# Mutating a minibinder against ribosomal protein uL24

The target is the bacterial large ribosomal subunit protein uL24.

Target sequence: MQKLKINDEVLVRSGRDKGKRGLILKLDYKNGRVLVKGVNLRKKAMRPSQANPNGGFVEAERSIAISTVGVVSPKSQKAGRVKIAEQGGKKVRVLVKCGSALK

Starting binder: SRSRREARRLFRLFARSERAMLRYVRRLRRRYAGSARVRNHANFFRRFMRYFLEMRRKARRGGATEDDREEAREVEEEAFEILLELVRLARSQ

The predicted pose of the binder on its target:
Amino acid sequence: MQKLKINDEVLVRSGRDKGKRGLILKLDYKNGRVLVKGVNLRKKAMRPSQANPNGGFVEAERSIAISTVGVVSPKSQKAGRVKIAEQGGKKVRVLVKCGSALK
Amino acid sequence: SRSRREARRLFRLFARSERAMLRYVRRLRRRYAGSARVRNHANFFRRFMRYFLEMRRKARRGGATEDDREEAREVEEEAFEILLELVRLARSQ
Repeated sequence: MQKLKINDEVLVRSGRDKGKRGLILKLDYKNGRVLVKGVNLRKKAMRPSQANPNGGFVEAERSIAISTVGVVSPKSQKAGRVKIAEQGGKKVRVLVKCGSALK
Repeated sequence: SRSRREARRLFRLFARSERAMLRYVRRLRRRYAGSARVRNHANFFRRFMRYFLEMRRKARRGGATEDDREEAREVEEEAFEILLELVRLARSQ
């Protein structure tokens, strides 16, 4: 069981986006990266085309290190480290600091 | 390619002289006044090149982070490709 999942809400704990919250869009455990909605936005060119003759800029997320985020418990609204525990004979993710179970 | 070499030469010039970049854009718009495609691409290149120059200034300031430097490199690459497309478009007129 992985400690982070797609659609977990996370709080950014360090870096230029410290204090921002957002849902996990994508996970790359192999490289230790996570894509979080609204976090680490970078402008990309939308080049002129027939449909958009003047072009424009769009913003898209760029991944950040997994170590810089903490999971937000929907129950307690606290953020932090996650551990795997047993409840009722099943493995569940819980937030270390408050014990809240995560889905 | 000849267009890529020309774009690289121009990009180096424009990276150190925004005035040179503005003159180039103005010249293209004047020379190819009958082409909306050239006008729109030249205008877009001007906007994006200015954005790159801003990001580079940010990356060079004291206190700049590695994230700032990484962003400047990414924007630089895109600004170059936009210039290359503009050079190719101008040559095809």

Nothing here was measured: every structure and every effect on binding is a prediction.

Step 1. With N40R and R47S, both in the binder's helix 3, the predicted hold on the target loosened. The binder's N40 had rested on target loop residue P53 and hydrogen-bonded to its backbone, while the binder's R47 only grazed the target from N54 to F57. The variant could not be placed reliably, so neither mutation could be judged separately. The starting sequence remained the working design, the best so far and the basis for the next step.

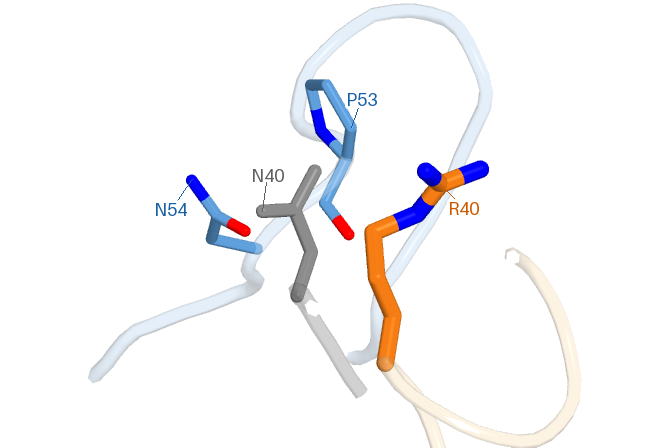
N40R beside target P53 and N54, with the old side chain in gray, the new one in orange and the target's residues in blue. These views use one predicted model apiece and draw its polar contacts as dashes; the text follows the consensus of the predictions, so the two can differ.

Step 2. R47K in helix 3 and E74Y in helix 4 were assessed together, and the binder underperformed the working design in the prediction. The new lysine lay against target F57. The tyrosine still leaned on target R62 but could not form the glutamate's salt bridges to target R42 and R62. The binder's E71 picked up a bridge to R62, while its D68 and E70 lost theirs to target R16 and R62, respectively. Weaker charge pairing plausibly outweighed the added packing.

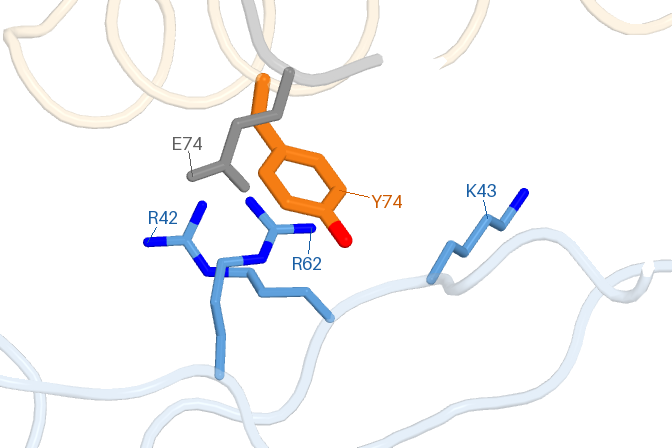
E74Y with target R42, K43 and R62.

Step 3. The Y51W and E78Q variant was expected to bind less tightly than the working design. In helix 3, Y51 had lain against target K43 and F57, and the bulkier tryptophan kept only K43. In helix 4, glutamine traded the glutamate's packing on target A45 for contact with target K44 and hydrogen bonds to the backbone of K43 and A45. Those bonds may not have made up for the lost aromatic contact and negative charge.

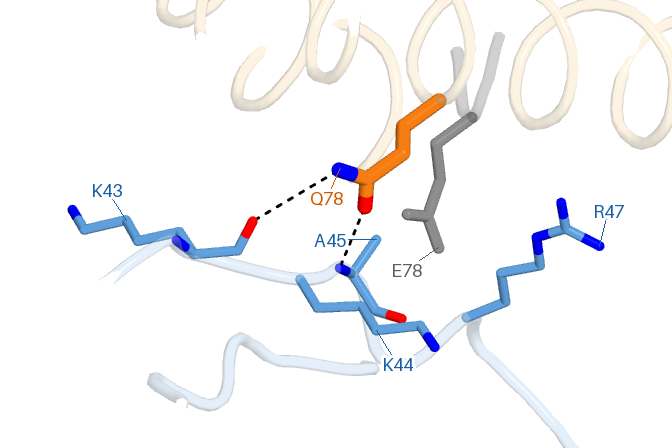
E78Q with target K43, K44, A45 and R47.

Step 4. With H41N and F48L in helix 3, the modelled grip weakened. H41 had sat against target P48, and F48 had covered A45 and F57 on the target's strands. Both replacements were smaller, so less buried surface is a possible cause, but no dependable binding arrangement emerged to show it.

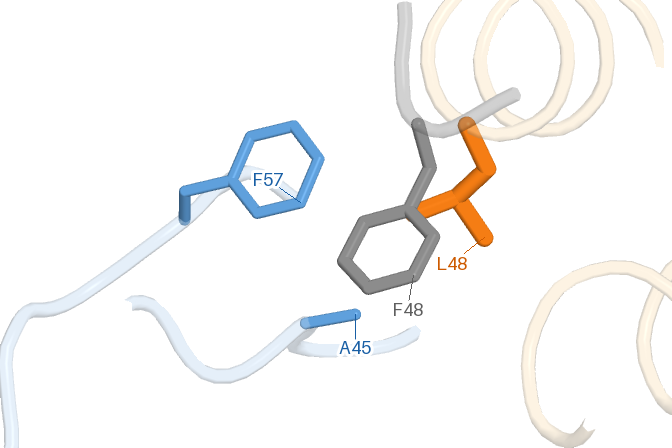
F48L with target A45 and F57.

Step 5. Pairing F48L with E85Y gave a binder computed to underperform the working design. E85, in helix 4, had packed against target R47 and formed a salt bridge with it, which a neutral tyrosine cannot do. The variant's position on the target was again uncertain, leaving it unclear whether the missing charge, the smaller side chain at 48 or both mattered.

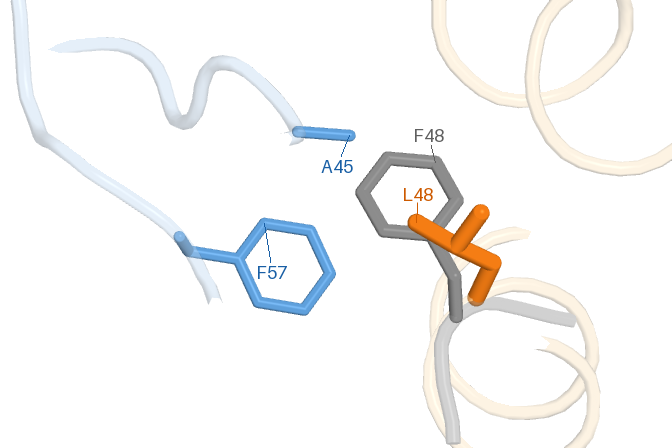
F48L shown against target A45 and F57.

Step 6. The N40I and E74A variant was predicted to bind far less tightly than the working design. Isoleucine has no side-chain group to donate a hydrogen bond to the backbone of target P53, and alanine cannot pair with target R42 or R62. Removing polar anchors from both helices at once could explain the large drop, although the modelled complex was too uncertain to confirm this.

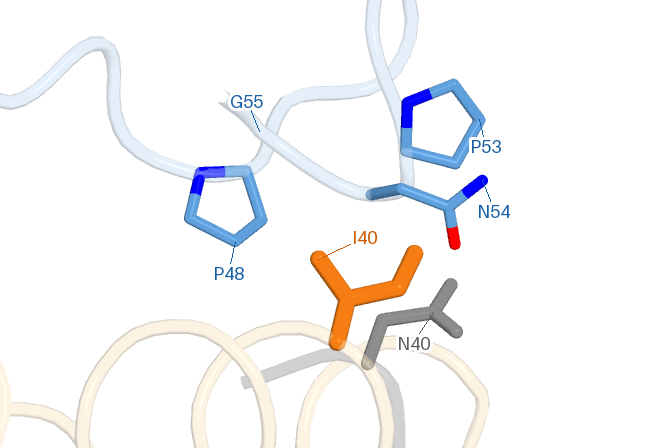
N40I with target P48, P53, N54 and G55, the variant laid onto the earlier design's pose.

Step 7. With F48L and Y51H, the predicted hold slackened. The original rings, a helical turn apart, had together covered target K43, A45 and F57. Shrinking both, and making one more polar, may have left too little nonpolar surface for that patch. The prediction did not settle on a trustworthy placement, so the new contacts are unknown.

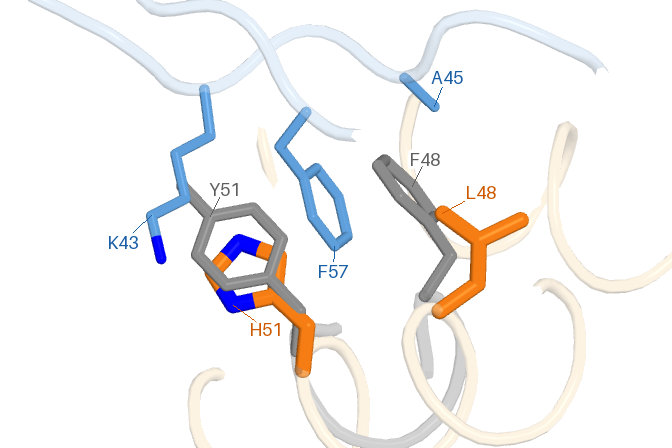
F48L and Y51H with target K43, A45 and F57.

Step 8. Assessed alone, N40R left the binder short of the working design in predicted binding. Arginine still touched target P53, but the hydrogen bond to its backbone was gone. This suggests that the short asparagine was valuable for where it placed its amide, something a long, flexible side chain did not reproduce. Added positive charge may also be unwelcome on so basic a target.

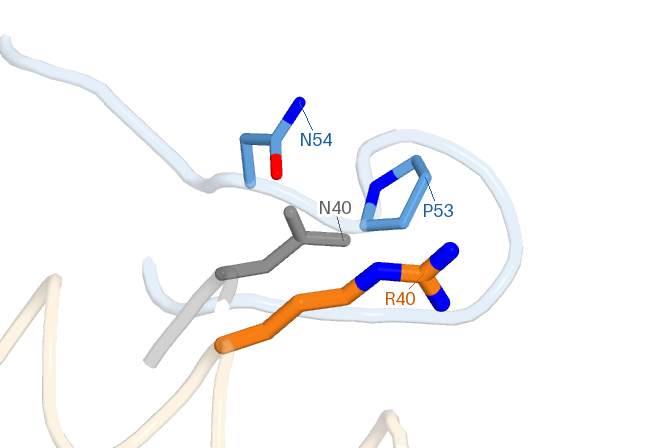
N40R with target P53 and N54.

Step 9. The K58R and E81D variant was expected to bind about as well as the working design. In helix 3, arginine kept the lysine's positive charge close to target R16. In helix 4, E81 had scarcely reached target R47, whereas aspartate formed a salt bridge with it, and the binder's D67 gained another with target R33. Exposed salt bridges often add little because water competes for the charges, which may be why these brought no clear gain. Neither mutation was kept.

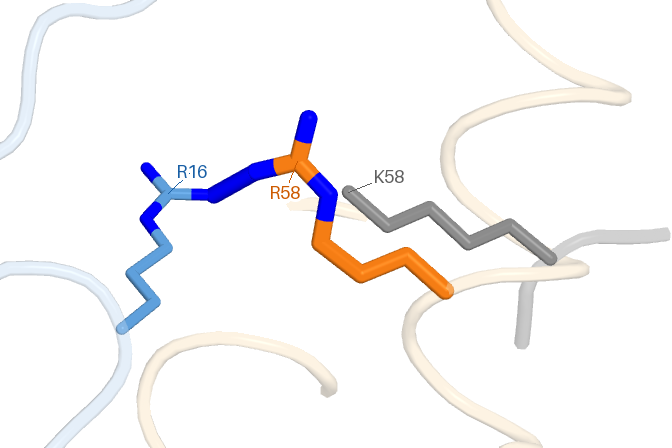
K58R with target R16.

Step 10. With Y51F, the computed hold was essentially unchanged. Phenylalanine lay against target K43 and F57 just as tyrosine had, implying that the six-membered ring did the work and the hydroxyl was dispensable. The working design kept its tyrosine.

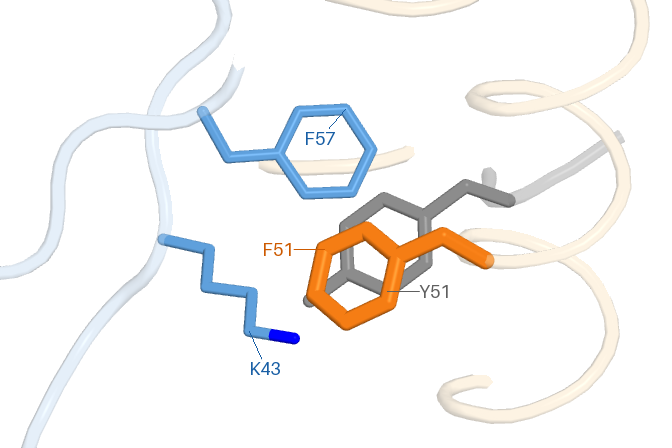
Y51F with target K43 and F57.

Step 11. F48R and E78L together made a binder that trailed the working design in the prediction. Both new side chains touched target A45, but the arginine lost the phenylalanine's contact with target F57. The binder's F44 left target G56 and F57 while gaining M46, and its Y51 left target K43. New polar contacts from the binder's D67 to target R33 and N40 apparently did not compensate. A charged group at 48 probably suits this nonpolar patch poorly, though E78L may share the blame.

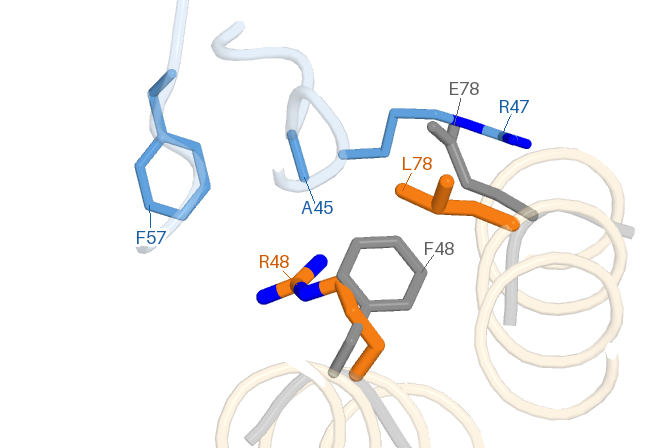
F48R and E78L with target A45, R47 and F57, the old binder laid onto the new pose.

Step 12. The M55R and E70Y variant was predicted to bind more tightly than the working design, and replaced it. In helix 4, E70 had bridged to target R42 and R62; tyrosine instead lay against R33 on a target strand, an aromatic ring being a good partner for arginine's flat charged group. The binder's D67 gained a salt bridge to R33 and packing on target I64, while its D68 and E71 let go of target R16 and its F44 left target F57. In helix 3, M55 had made no lasting contact, and both the new arginine and K58 now sat near the like charge of target R42. The new contacts around R33 are the likelier source of the gain, but the mutations were not tested separately.

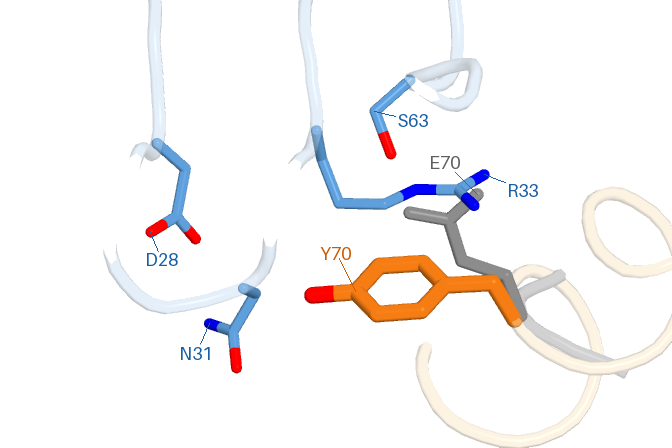
E70Y with target D28, N31, R33 and S63, the old binder laid onto the new pose.

Step 13. With H41W, the modelled hold tightened, and the mutation was carried forward. Histidine had touched only target P48, whereas the larger tryptophan spanned both R47 and P48 in that loop. The binder's E85 lost its salt bridge to target R47, so the broad ring's packing against proline and arginine seems to have been worth more than that charge pair.

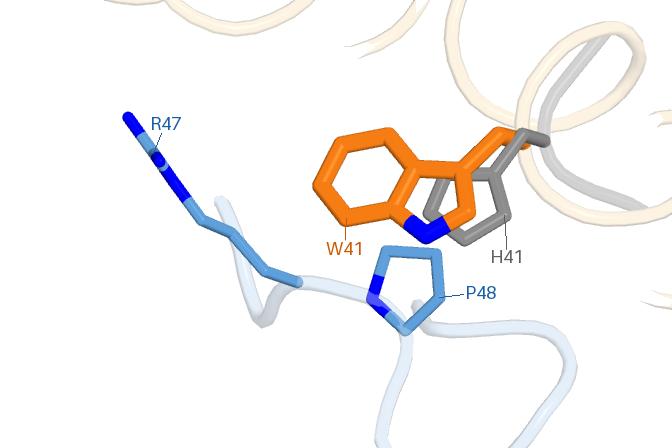
H41W with target R47 and P48.

Step 14. N40V and W41Y were assessed next, and the binder's predicted performance fell below the working design's. Valine touched target P48 and N54 but gave up the packing and hydrogen bond at P53. Tyrosine kept target P48 without reaching R47, and the binder's Y51 slipped off target F57. The binder's E85 regained its bridge to target R47 and its D67 bonded to the backbone of target A65, apparently too little to offset those losses.

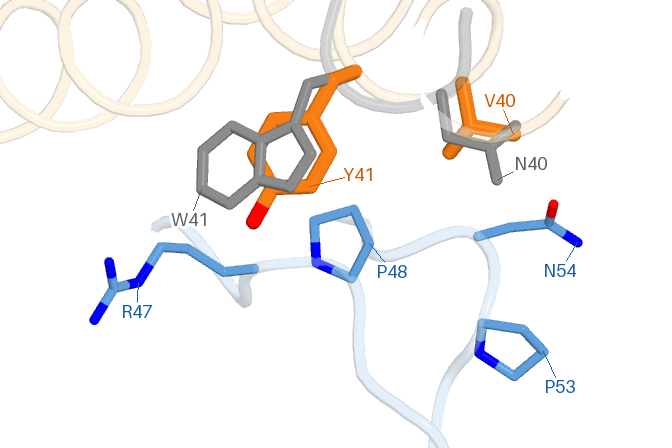
N40V and W41Y with target R47, P48, P53 and N54.

Step 15. The E78W and I82E variant, altered twice in helix 4, was expected to bind far less tightly than the working design. By now E78 formed a salt bridge with target R62, while I82 only brushed target A45 and R47. Tryptophan would erase that bridge and might crowd the interface, but with no credible arrangement of the complex, this remains conjecture.

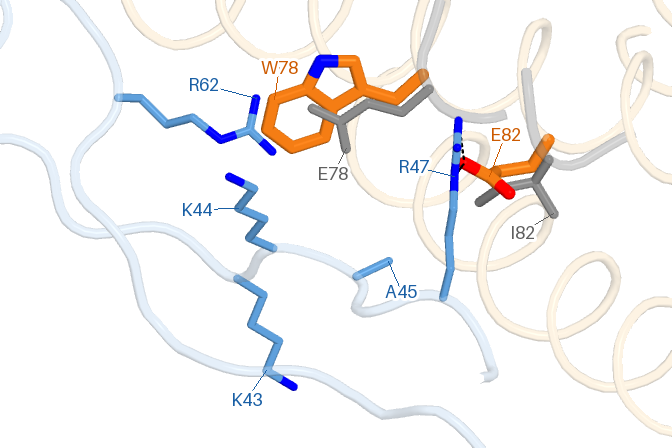
E78W and I82E with target K43, K44, A45, R47 and R62.

Step 16. With R12E and Y70E, the predicted grip loosened. Position 12, in helix 1, made no persistent target contact in either form. The restored glutamate at 70 bridged to target R42 and R62 again, and the binder's D67, D68 and E71 engaged target R16. Gone were the tyrosine's contact with target R33 and those of D67 with target R33 and I64. This largely reversed step 12 and supports the value of the R33 site, although an indirect effect of R12E cannot be excluded.

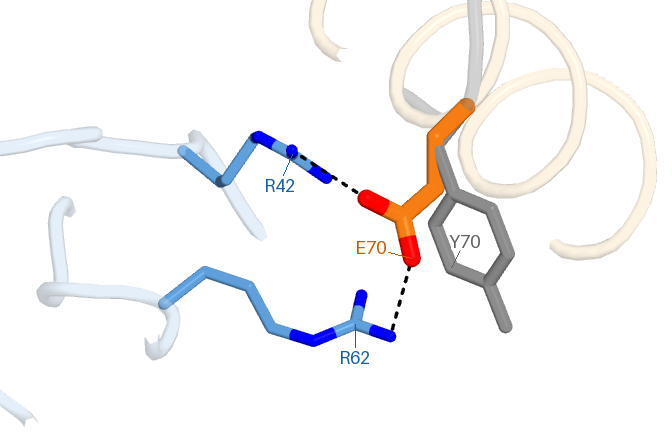
Y70E with target R42 and R62, the old binder laid onto the new pose.

Step 17. F48L and E85Y were assessed on the current sequence, and the binder outperformed the working design in the prediction, so both were kept. Leucine covered target A45 and F57 as phenylalanine had. E85 had been only skimming target R47, and the tyrosine found no stable partner. The binder's I82 settled against target R47 and its E71 bridged to target R62, while its F44 withdrew from target G55 and G56. The same pair had lost ground in step 5, when E85 still held a salt bridge. With W41 now covering target R47, that glutamate may have become expendable, though neither mutation can be credited alone.

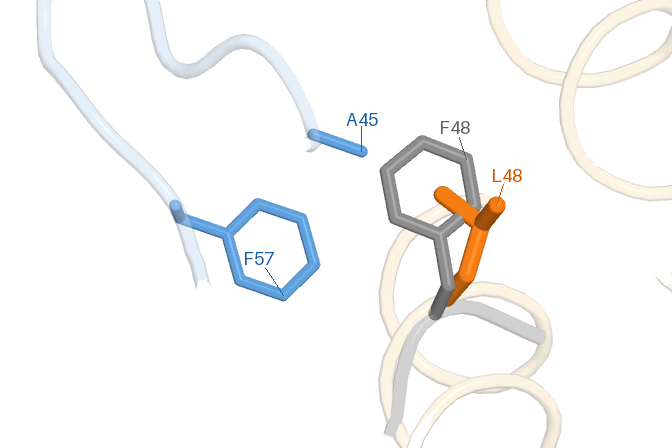
F48L beside target A45 and F57.

Step 18. The F44W variant was predicted to bind far less tightly than the working design. In helix 3, F44 had nestled along the target from A45 to P48. Tryptophan kept all of that, reached target G55 and hydrogen-bonded to the backbone of target M46, while the binder's I82 lost touch with target R47. These contacts do not explain so large a drop; the bigger ring may have strained an already snug fit.

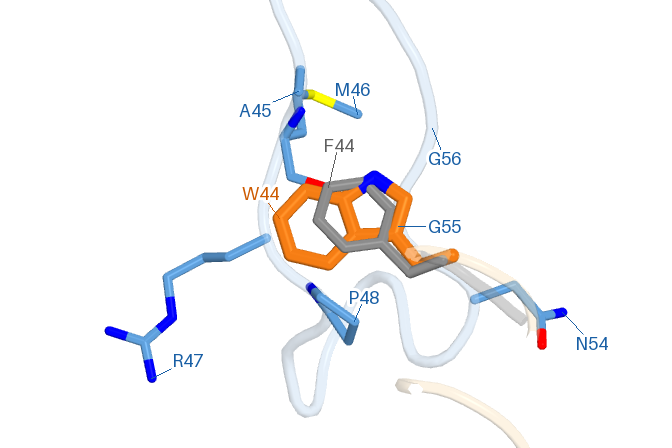
F44W with target A45, M46, R47, P48, N54, G55 and G56.

Step 19. With I82E, the computed hold stayed about the same, and isoleucine was retained. Glutamate preserved the packing against target R47 and added a salt bridge, whose benefit was perhaps cancelled by the cost of shedding water. This tolerance points to E78W as the likelier problem in step 15, although the surrounding sequence had changed since then.

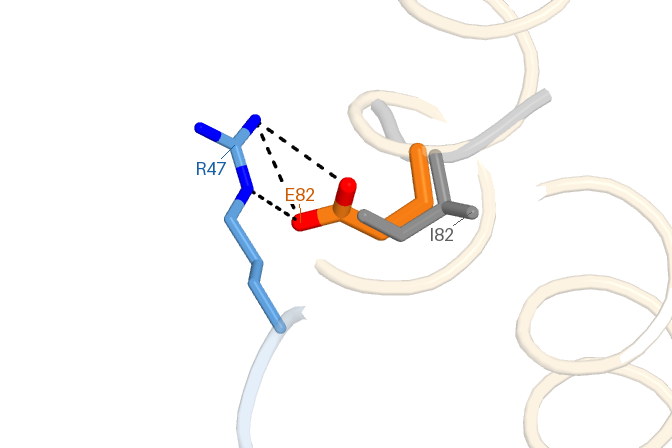
I82E with target R47.

The best design overall came from step 17 and carried H41W, F48L, M55R, E70Y and E85Y. It was predicted to bind far better than the starting binder, with a confidently modelled interface.

Final binder: SRSRREARRLFRLFARSERAMLRYVRRLRRRYAGSARVRNWANFFRRLMRYFLERRRKARRGGATEDDRYEAREVEEEAFEILLYLVRLARSQ

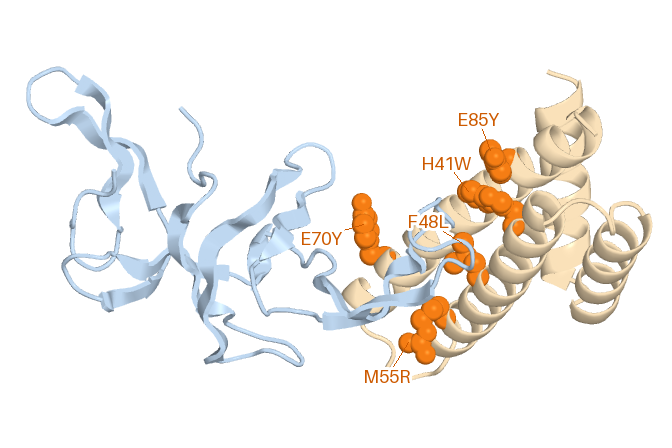
The final complex, with the target in pale blue, the binder in pale orange and the side chains that differ from the start as orange spheres.

On helix 3, the predictions favor closely fitted side chains. That means asparagine at 40 for the backbone of target P53, tryptophan at 41 across target R47 and P48, and phenylalanine at 44 along target A45 to P48. Position 48 appears to need a nonpolar residue over target A45 and F57, with leucine serving in the final context. Either tyrosine or phenylalanine suits 51, against target K43 and F57.

On helix 4, they favor tyrosine at 70 and aspartate at 67 beside target R33, with the acidic D68, E71, E74 and E78 facing target R42 and R62. Position 82 accepts isoleucine or glutamate against target R47.

The predictions argue most directly against tryptophan at 44 and arginine at 40. Variants that put arginine at 48, tryptophan or histidine at 51, or a neutral residue at 74 or 78 also fared worse, though always alongside another mutation. Extra salt bridges were no guarantee of tighter predicted binding, so the models favor preserving the fitted packing and the acidic group facing target R42 and R62 over simply adding contacts.